Q: The target is phosphopantetheinyl transferase (holo-ACP synthase) from Winogradskyella: MVGNDIVDIAKAKKDSNWQRPRFLDKLFTGKEQEFIKNSEDKTITVWQLWSMKEAAYKLYVQKHPSRFYAPKQFECVAHASIWKVNYKEFSCYLSIKKTTDYIVSEARLIPHKMTSELVVFKDENLKSQSQVLRDKLSERISKIESISTNSIEFQKSEFDIPIMKFDSKRMNVSLTHHGRFGAFAF

The starting nanobody, numbered sequentially along its chain, is: QVQLVESGGGLVQAGGSLKVSCAASGRTVRELGTAWFRQAPGKEREFVSGIAWYGFTKYADSVKGRFTISRDNTKNTVSLQMDSLKPEDTAVYYCAARLGWSLLKFSEDEFKYWGQGTQVTVSS

Predicted complex (target, then binder):
Amino acid sequence: MVGNDIVDIAKAKKDSNWQRPRFLDKLFTGKEQEFIKNSEDKTITVWQLWSMKEAAYKLYVQKHPSRFYAPKQFECVAHASIWKVNYKEFSCYLSIKKTTDYIVSEARLIPHKMTSELVVFKDENLKSQSQVLRDKLSERISKIESISTNSIEFQKSEFDIPIMKFDSKRMNVSLTHHGRFGAFAF
Amino acid sequence: QVQLVESGGGLVQAGGSLKVSCAASGRTVRELGTAWFRQAPGKEREFVSGIAWYGFTKYADSVKGRFTISRDNTKNTVSLQMDSLKPEDTAVYYCAARLGWSLLKFSEDEFKYWGQGTQVTVSS
């Protein structure tokens, strides 16, 4: 089980006014807002924390199939150089990669190194990006499992949770894209 | 099971105004991310405007300052007020909805539920 999320930094800066009144209060806890306030780059920190919440939610709904909206309750916590997200009794570990161009957050139930594979798109052609991600994920699974890509089936559940099916197996996967960047994990 | 029905399309002269509405059923619009997309003849479908569950709004550059998205939780509708209309705004306008809670991502493949569309024609 895995959740991930990617943020195109340039696109997030263009498309969002996180500084408008009540934005932080609706989405972030007091502790998270204090962390943002004390950070060197507040905009990057806002979108890092947000991507962590989205990644954690995607992992959570794989474990507990549902759809709901509770971003403030998915609290990001830094502890001994390890990032976690907590939601009620649920807890998960975050691996985060930041560059000048993008942020990737990956959530798993255990401590881990980033396994999300980056994809860079030539342009923002929205129709092809999702299919390119699915095709590259299928190729990666094909190599690992030593099976034909034609025997791999991509499906989404009634809660829109992606699953790869092959050889009577069901594999939880996570795919994400924003602007010129995408990522997938399994 | 979300169904979306657009209404309010029609013919309007350039510089005029029009309001399109999207009625949702099966779930409340409060629980959905909702967006408007449009497709002109011979062109790709493109994002126009979106509204996230908590009320965060986004606009395409081509419509910013002219279009206003709003949500009515009582009527279970999302509306797009279109002012200062131009001939290049002529398109079929589609309402779309999703179950996720993304703030930044209004790409077409984020949206699972789609209406059938309503025609907007802006004459010169």
């Amino acid at each position: 089980m895995v959740g991930n999320d990617i943020v195109d930094i340039a696109k997030a800066k263009k498309d969002s006014n996180w500084q408008r009144p009540r934005f932080l209060d609706k989405l972030f806890t007091g502790k998270e807002q204090e962390f943002i306030k004390n950070s060197e780059d507040k905009t990057i920190t806002v979108w890092q924390l947000w991507s962590m919440k989205e990644a954690a939610y995607k992992l959570y709904v794989q474990k507990h199939p549902s759809r709901f909206y509770a971003p403030k309750q998915f609290e990001c916590v830094a502890h001994a150089s390890i990032w976690k997200v907590n939601y009620k009794e649920f807890s998960c570990y975050l691996s985060i990669k930041k560059t000048t161009d993008y942020i990737v957050s990956e959530a798993r139930l255990i401590p881990h190194k980033m396994t999300s594979e980056l994809v860079v798109f030539k342009d923002e052609n929205l129709k092809s990006q999702s299919q390119v991600l699915r095709d590259k994920l299928s190729e990666r699974i094909s190599k690992i499992e030593s099976i034909s890509t034609n025997s791999i089936e991509f499906q989404k559940s009634e809660f829109d949770i992606p699953i790869m099916k092959f050889d009577s197996k069901r594999m939880n996967v996570s795919l994400t894209h924003h602007g010129r960047f995408g990522a997938f994990a399994f | 099971q979300v169904q979306l029905v657009e209404s309010g399309g029609g013919l309007v002269q350039a510089g005029g105004s029009l309001k399109v509405s999207c009625a949702a059923s099966g779930r409340t619009v409060r629980e959905l991310g909702t967006a408007w997309f449009r497709q002109a003849p011979g062109k790709e479908r493109e994002f126009v405007s979106g509204i996230a569950w908590y009320g965060f709004t986004k606009y395409a550059d081509s419509v910013k300052g002219r279009f206003t998205i709003s949500r009515d939780n009582t009527k279970n509708t999302v509306s797009l007020q279109m002012d200062s209309l131009k001939p290049e705004d002529t398109a079929v306008y589609y309402c779309a909805a999703r179950l996720g809670w993304s703030l930044l991502k209004f790409s077409e493949d984020e949206f699972k539920y789609w209406g059938q569309g309503t025609q907007v024609t802006v004459s010169s």

A: Every structure and binding outcome discussed here is a computational prediction, not a measurement.

Q: Is K58W+G100D+K105S worth making in the binder? Lys58 in CDR2 forms a salt bridge with target Asp15. In CDR3, Gly100 grazes target Arg67, while Lys105 pairs with target Asp5 and hydrogen-bonds to Thr176 and the Ile6 backbone.

A: Probably not; binding is predicted to fall sharply, and no reliable complex emerges. Removing both lysines gives up their charge pairings, a plausible cause, though the mutations cannot be judged separately.

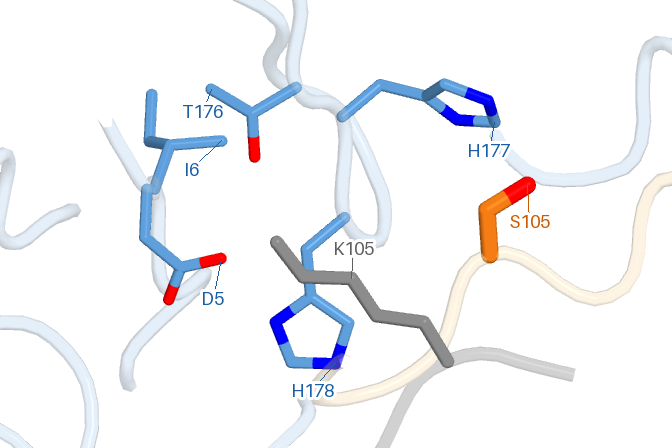
K105S near target Asp5, Ile6 and Thr176, with the old side chain gray, the new one orange and target residues blue. Throughout, dashed lines are the polar contacts of just the one model drawn; the text goes by what most predictions agree on, which may be fewer bonds.

Q: Could W101F+L104S boost affinity? Both sit in CDR3, Trp101 in a target pocket including Trp50, Tyr57, Tyr69 and Phe74, and Leu104 against target Ala12, Trp47 and His178.

A: No, it is predicted to reduce binding greatly, and the binder's placement becomes uncertain. Both side chains shrink, and a polar serine seems a poor match for the largely hydrophobic surface leucine covers.

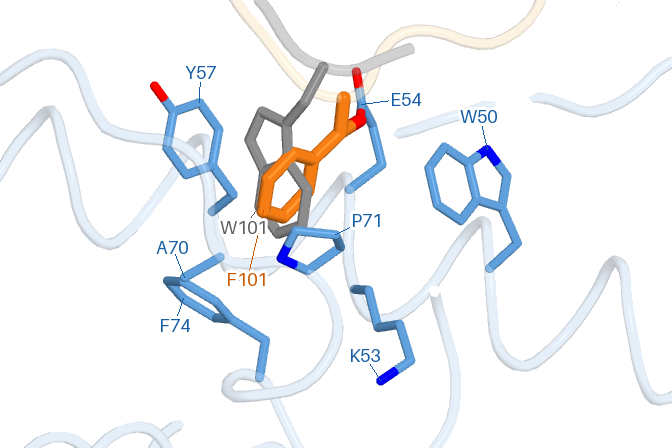
W101F among target Trp50, Tyr57, Pro71 and Phe74.

Q: If I introduce Y54R+L104E+D109N, does binding go down? Tyr54 in CDR2 rests on target Leu27 and Tyr69, Leu104 lies by target Trp47, and Asp109 in CDR3 hydrogen-bonds to target Ser130 and His177.

A: Yes, it is predicted to drop steeply, with no dependable binding geometry. Charges land on hydrophobic patches, where shedding water is costly, and Asp109 loses its charge. Any of these could contribute.

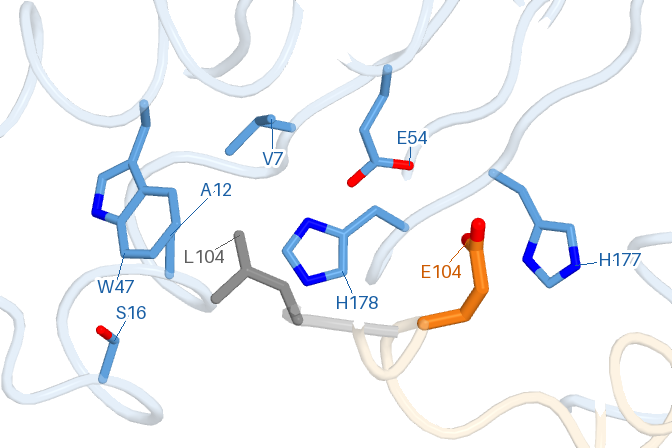
L104E, with the variant laid onto the earlier design's pose, near target Ala12, Trp47 and His178.

Q: How does W101M+D109N affect the favourability of binding? Trp101 fills the pocket by target Trp50, and Asp109 bonds to target Ser130 and His177.

A: It goes far down in the prediction, which settles on no clear arrangement. Methionine offers less surface than tryptophan, and neutral asparagine is generally a weaker hydrogen-bond acceptor than aspartate, so both sites may suffer.

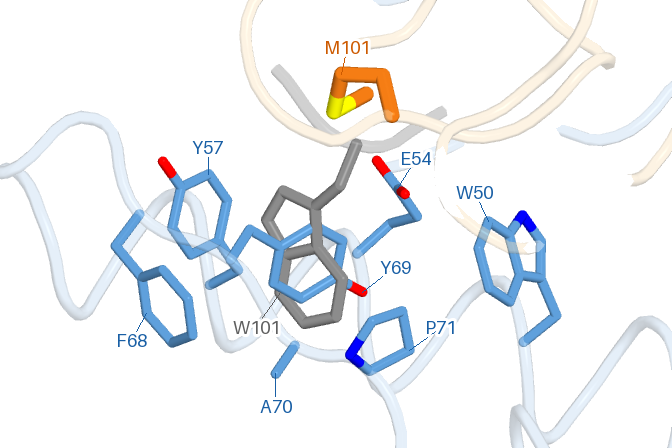
W101M beside target Trp50, Tyr57 and Tyr69.

Q: What about L99V+L104V, is that worthwhile? Leu99 in CDR3 leans on target Arg67, and Leu104 on target Ala12, Trp47 and His178.

A: Probably not; a large loss of binding is predicted, without a trustworthy pose. Valine is still hydrophobic, but it is shorter and branches nearer the backbone, so reach and shape may matter at one or both sites.

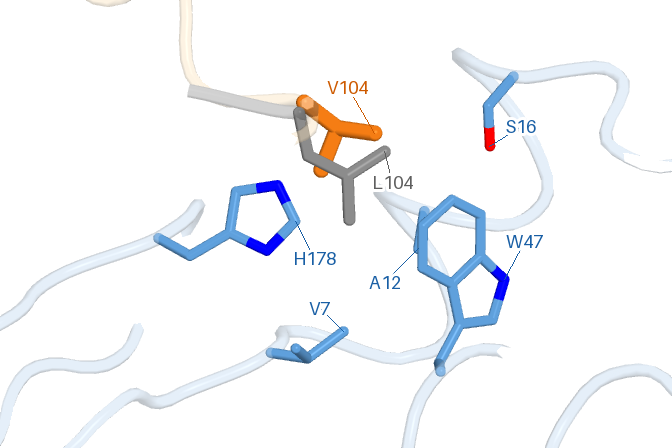
L104V near target Val7, Ala12, Trp47 and His178.

Q: Could K105M+K112N strengthen binding? Lys105 bonds to target Asp5, Ile6 and Thr176, while Lys112 in CDR3 only brushes target Ser157, Glu158 and Asp160.

A: No, it is expected to weaken binding severely, and the docking is unresolved. Methionine has much of lysine's length but lacks its charged, hydrogen-bonding tip. Both mutations remove positive charge near acidic target residues, which may explain the loss.

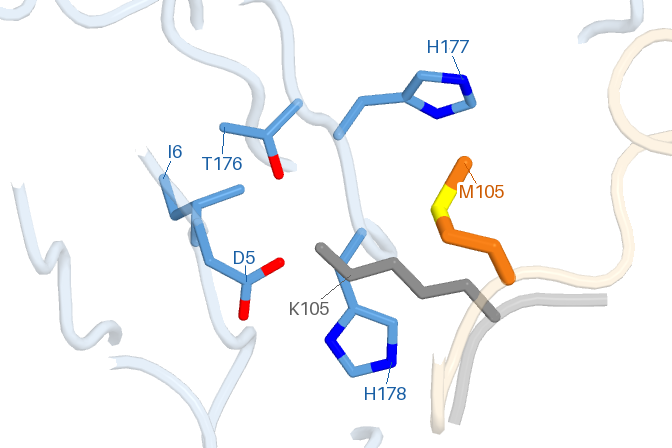
K105M facing target Asp5, Ile6 and Thr176.

Q: Does binding fall with L103F+D109R? Leu103 in CDR3 nestles among target Phe23, Leu27, Trp47 and Trp50, and Asp109 bonds to target Ser130 and His177.

A: Yes, a steep fall is predicted, again with no convincing complex. Phenylalanine may crowd the hydrophobic pocket, and arginine replaces a short, negative hydrogen-bond acceptor with a long, positive donor.

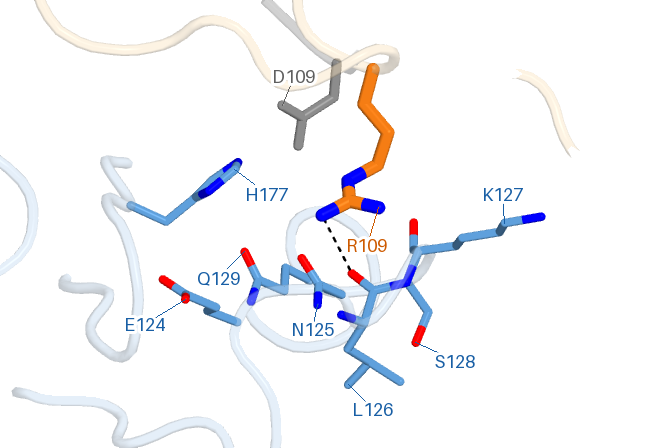
D109R near target Lys127, Gln129 and His177.

Q: What does W53M+K112R do to the energetics of binding? Trp53 in CDR2 lies against target Tyr69, and Lys112 skims target Ser157, Glu158 and Asp160.

A: They are predicted to become more favourable, and this design replaces the start as the reference. Met53 keeps the contact with target Tyr69. Arg112 gains a salt bridge to target Asp160 and a hydrogen bond to the Ser157 backbone. Its broad guanidinium group can engage both, a plausible source of the gain, although Met53 may contribute.

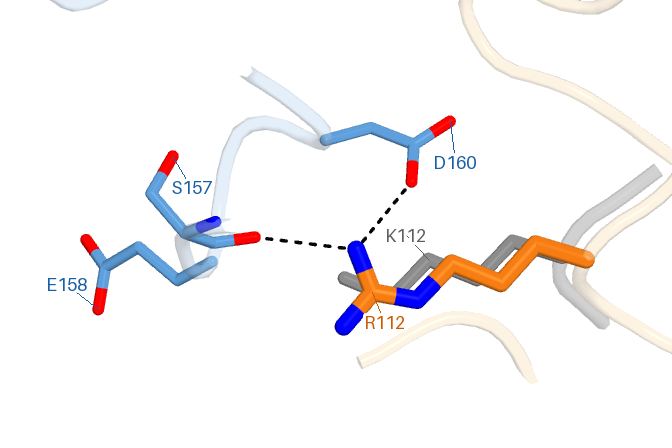
K112R beside target Ser157, Glu158 and Asp160.

Q: Is W101F+E110S worth trying? In the reference, Trp101 fills its pocket and hydrogen-bonds to the target's Phe68 backbone, while Glu110 in CDR3 hydrogen-bonds to target His177.

A: Probably not; weaker binding is predicted. Phe101 still meets target Trp50, Tyr69 and Pro71, but loses Tyr57, Phe74 and the backbone bond, having no ring NH to donate. Ser110 makes no lasting contact and seems too short to reach. Either loss could be responsible.

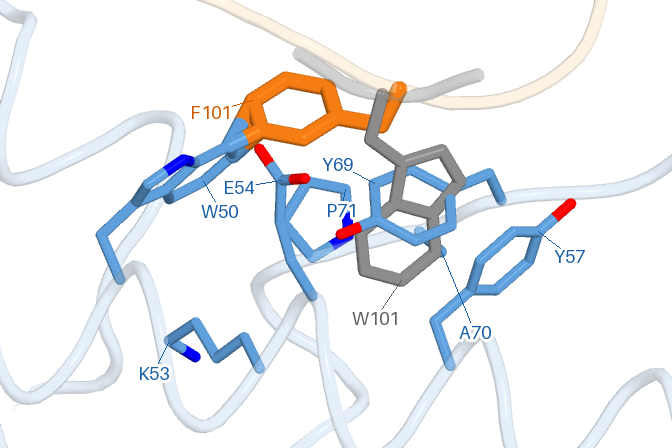
W101F near target Trp50, Glu54, Tyr69 and Pro71.

Q: Could Y54V+W101F+L103I raise affinity? Tyr54 touches target Phe23, Leu27 and Tyr69, Trp101 occupies its pocket, and Leu103 meets target Leu27, Trp47 and Trp50.

A: Yes, it is predicted to improve binding, and all three mutations enter the reference. Val54 contacts target Leu27 and Pro71, Ile103 contacts target Phe23, Trp47 and Trp50, and Phe101 now reaches target Tyr57 and Phe74. Binder Phe56 picks up target Lys26 and Leu27, and binder Ser102 bonds to target Glu54, though Glu110 loses its hydrogen bond. The hydrophobic side chains may fit better as a group, so Phe101 cannot take the credit alone.

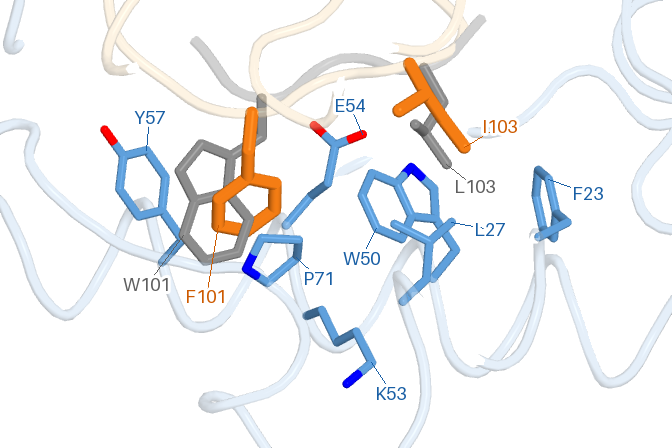
W101F and L103I among target Phe23, Leu27, Trp50 and Tyr57.

Q: If I now add F101W+E110Y, does binding go down? Phe101 sits among target Trp50, Tyr57, Pro71 and Phe74, and Glu110 hardly reaches target His177.

A: No, it is predicted to go up, making this the reference. Trp101 recovers target Tyr69, Ala70 and the Phe68 backbone bond. Tyr110 lies against target His177 and hydrogen-bonds to its backbone. Each larger aromatic adds surface along with a polar anchor, which probably outweighs Ser102 losing its bond to target Glu54.

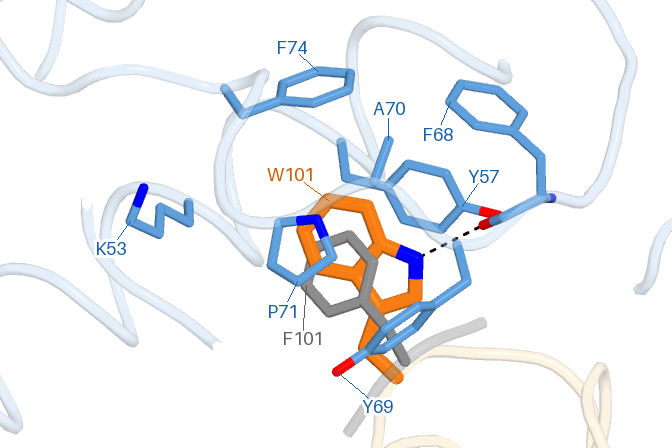
F101W among target Tyr57, Phe68, Tyr69 and Phe74.

Q: How does V54L+K58R affect the favourability of binding? Val54 touches target Lys26, Leu27 and Tyr69, and Lys58 pairs with target Asp15 while sitting near the like-charged Lys11.

A: It is predicted to be about the same, so the reference stays. Leu54 gives up target Leu27 but bonds through its backbone to Lys26. Arg58 keeps the salt bridge and adds a bond to the target's Asp15 backbone, while Lys105 loses target Thr176. These conservative swaps appear to trade contacts evenly.

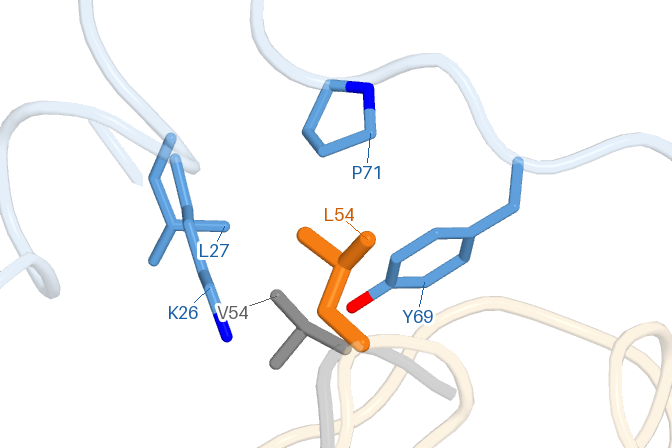
V54L near target Lys26, Leu27 and Tyr69.

Q: Would W101Y+E108Y pay off? Trp101 spans its pocket and bonds to the target's Phe68 backbone, and Glu108 in CDR3 forms a salt bridge with target Lys127.

A: Probably not; binding is predicted to decline. Tyr101 keeps only target Trp50, Tyr57 and Tyr69, and Tyr108 touches target Lys127 without pairing charges. Both the emptier pocket and the missing salt bridge could account for the predicted loss.

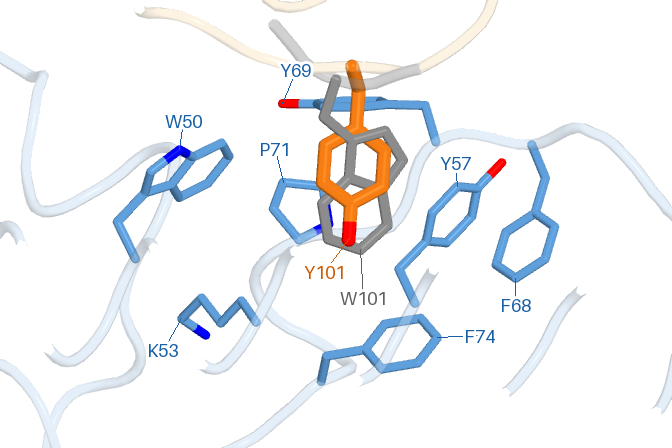
W101Y beside target Trp50, Tyr57 and Tyr69.

Q: Could M53V+Y110R tighten binding? Met53 contacts target Tyr69, and Tyr110 rests against target His177 while bonding to its backbone.

A: No, it is expected to loosen it. Both new residues keep those partners, and Arg110 even adds a hydrogen bond to target His177, so their own contacts do not explain the result. Elsewhere, Leu99 loses target Phe159 and Leu104 loses target Val7, suggesting that CDR3 sits less snugly.

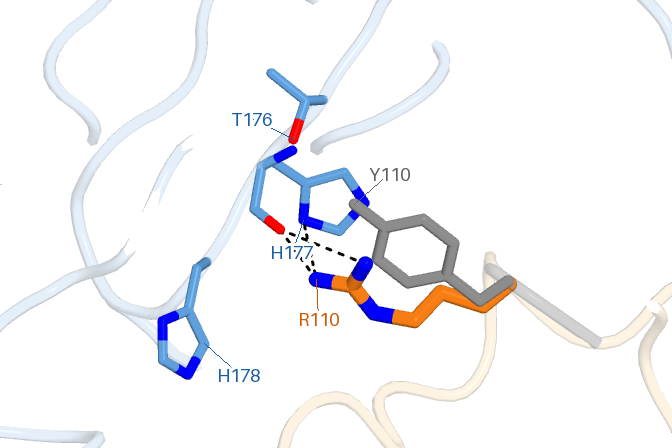
Y110R beside target Thr176, His177 and His178.

Q: Does R27G+W101Q lower binding? Arg27 in CDR1 grazes target Arg67 and Phe159, and Trp101 has its extensive pocket contacts.

A: No, it is predicted to hold roughly steady, and the reference is unchanged. Gly27 still brushes target Arg67. Gln101 touches target Trp50, Tyr69 and Pro71 and bonds to the Tyr69 backbone. That bond, or removing a positive charge near target Arg67, might offset the lost aromatic surface. Tryptophan therefore does not look indispensable here.

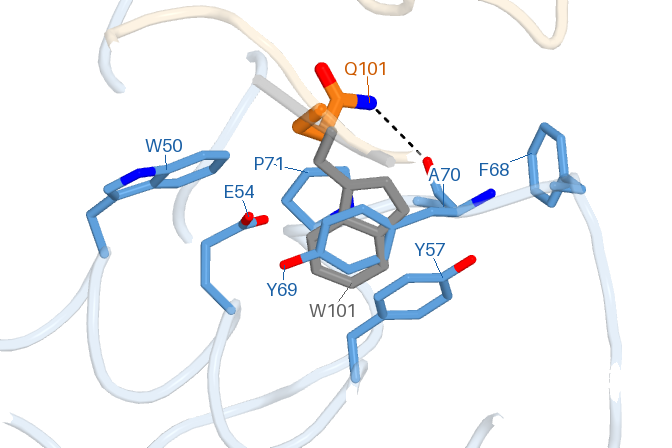
W101Q near target Trp50, Tyr69 and Pro71.

Q: How do the binding energetics respond to K105N+D109K? Lys105 ties into target Asp5, Ile6 and Thr176, and Asp109 into target Ser130 and His177.

A: They are predicted to become far less favourable, and no credible pose remains. Asparagine is shorter than lysine and uncharged, while Lys109 reverses a charge, so both polar anchors are probably disrupted.

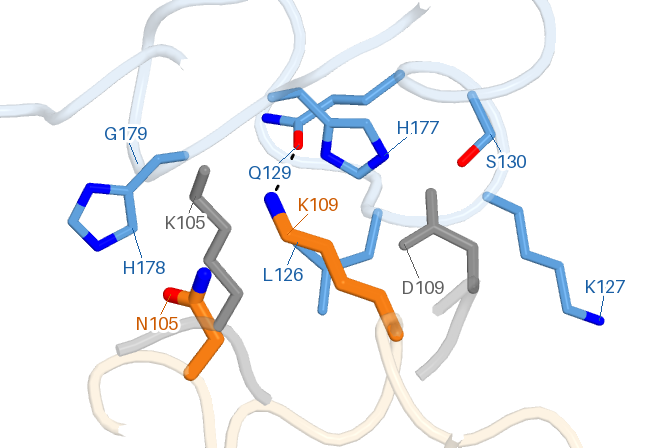
D109K and K105N near target Ser130, His177 and His178.

Q: Is I103M+Y113K worth it? Ile103 fits against target Phe23, Trp47 and Trp50, and Tyr113 in CDR3 has only slight contact with target Glu158.

A: Probably not; a loss of binding is predicted. Met103 keeps those partners and adds target Leu27, while Lys113 finds no stable partner. Binder Phe56 leaves target Arg20, Phe23 and Lys26 for Asp15 and Ser16. The longer methionine may displace this neighbour, though its effect is not isolated.

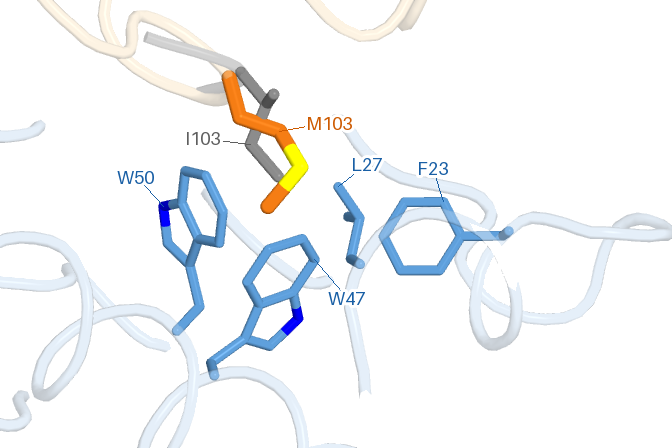
I103M among target Phe23, Leu27, Trp47 and Trp50.

Q: Could L104I+Y110K+R112N improve affinity? Leu104 touches target Val7, Ala12, Trp47 and His178, Tyr110 engages target His177, and Arg112 bonds to target Ser157 and Asp160.

A: No, it is predicted to reduce binding greatly. Ile104 loses target Val7, and Lys110 keeps target His177 but offers no aromatic ring. Asn112 hydrogen-bonds to target Asp160, without the salt bridge or the Ser157 bond. Poorer hydrophobic fit and lost charge pairing may add up.

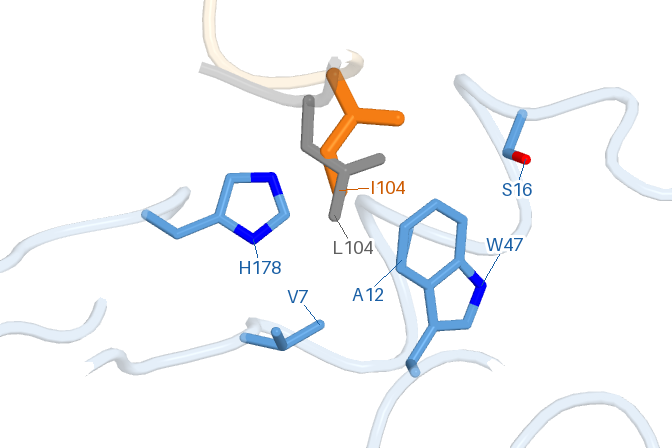
L104I near target Val7, Ala12, Trp47 and His178.

Q: Which design comes out best overall?

A: The reference from trial 11, which differs from the start by W53M+Y54V+L103I+E110Y+K112R. It is predicted to bind far better, with a confidently modelled interface: QVQLVESGGGLVQAGGSLKVSCAASGRTVRELGTAWFRQAPGKEREFVSGIAMVGFTKYADSVKGRFTISRDNTKNTVSLQMDSLKPEDTAVYYCAARLGWSILKFSEDYFRYWGQGTQVTVSS

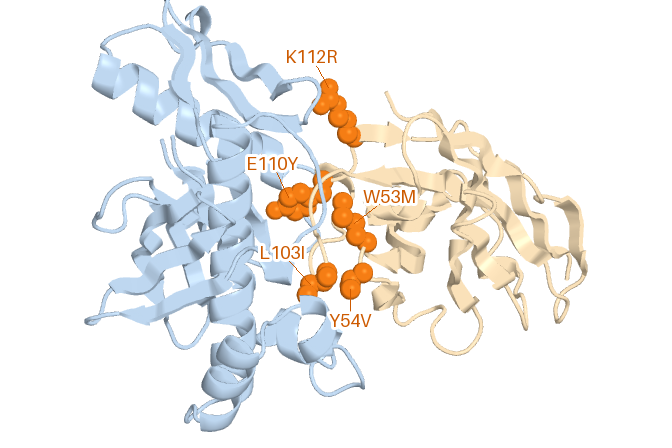
The whole final complex, with the target pale blue, the binder pale orange and side chains that differ from the start as orange spheres.

Q: What does this target want from a binder?

A: The predictions favour a hydrophobic CDR3 core with polar anchors around it, though mutations always come in groups, so individual preferences are inferred. Binder Trp101 covers the pocket around target Trp50 and Tyr57 most fully, while phenylalanine and glutamine are tolerated in some combinations. Ile103 and Leu104 suit the surface around target Trp47.

Among the polar contacts, the predictions favour Lys105 for target Asp5, Glu108 for target Lys127, Asp109 for target Ser130 and His177, Tyr110 against target His177, and Arg112 for target Asp160. In CDR2, they favour Met53 by target Tyr69, valine or leucine at 54, Phe56 by target Phe23, and a positive residue at 58 for target Asp15.

Above all, they argue against replacing binder Leu104, Lys105 or Asp109, or putting asparagine at 112, since every design that does so is predicted to bind far worse.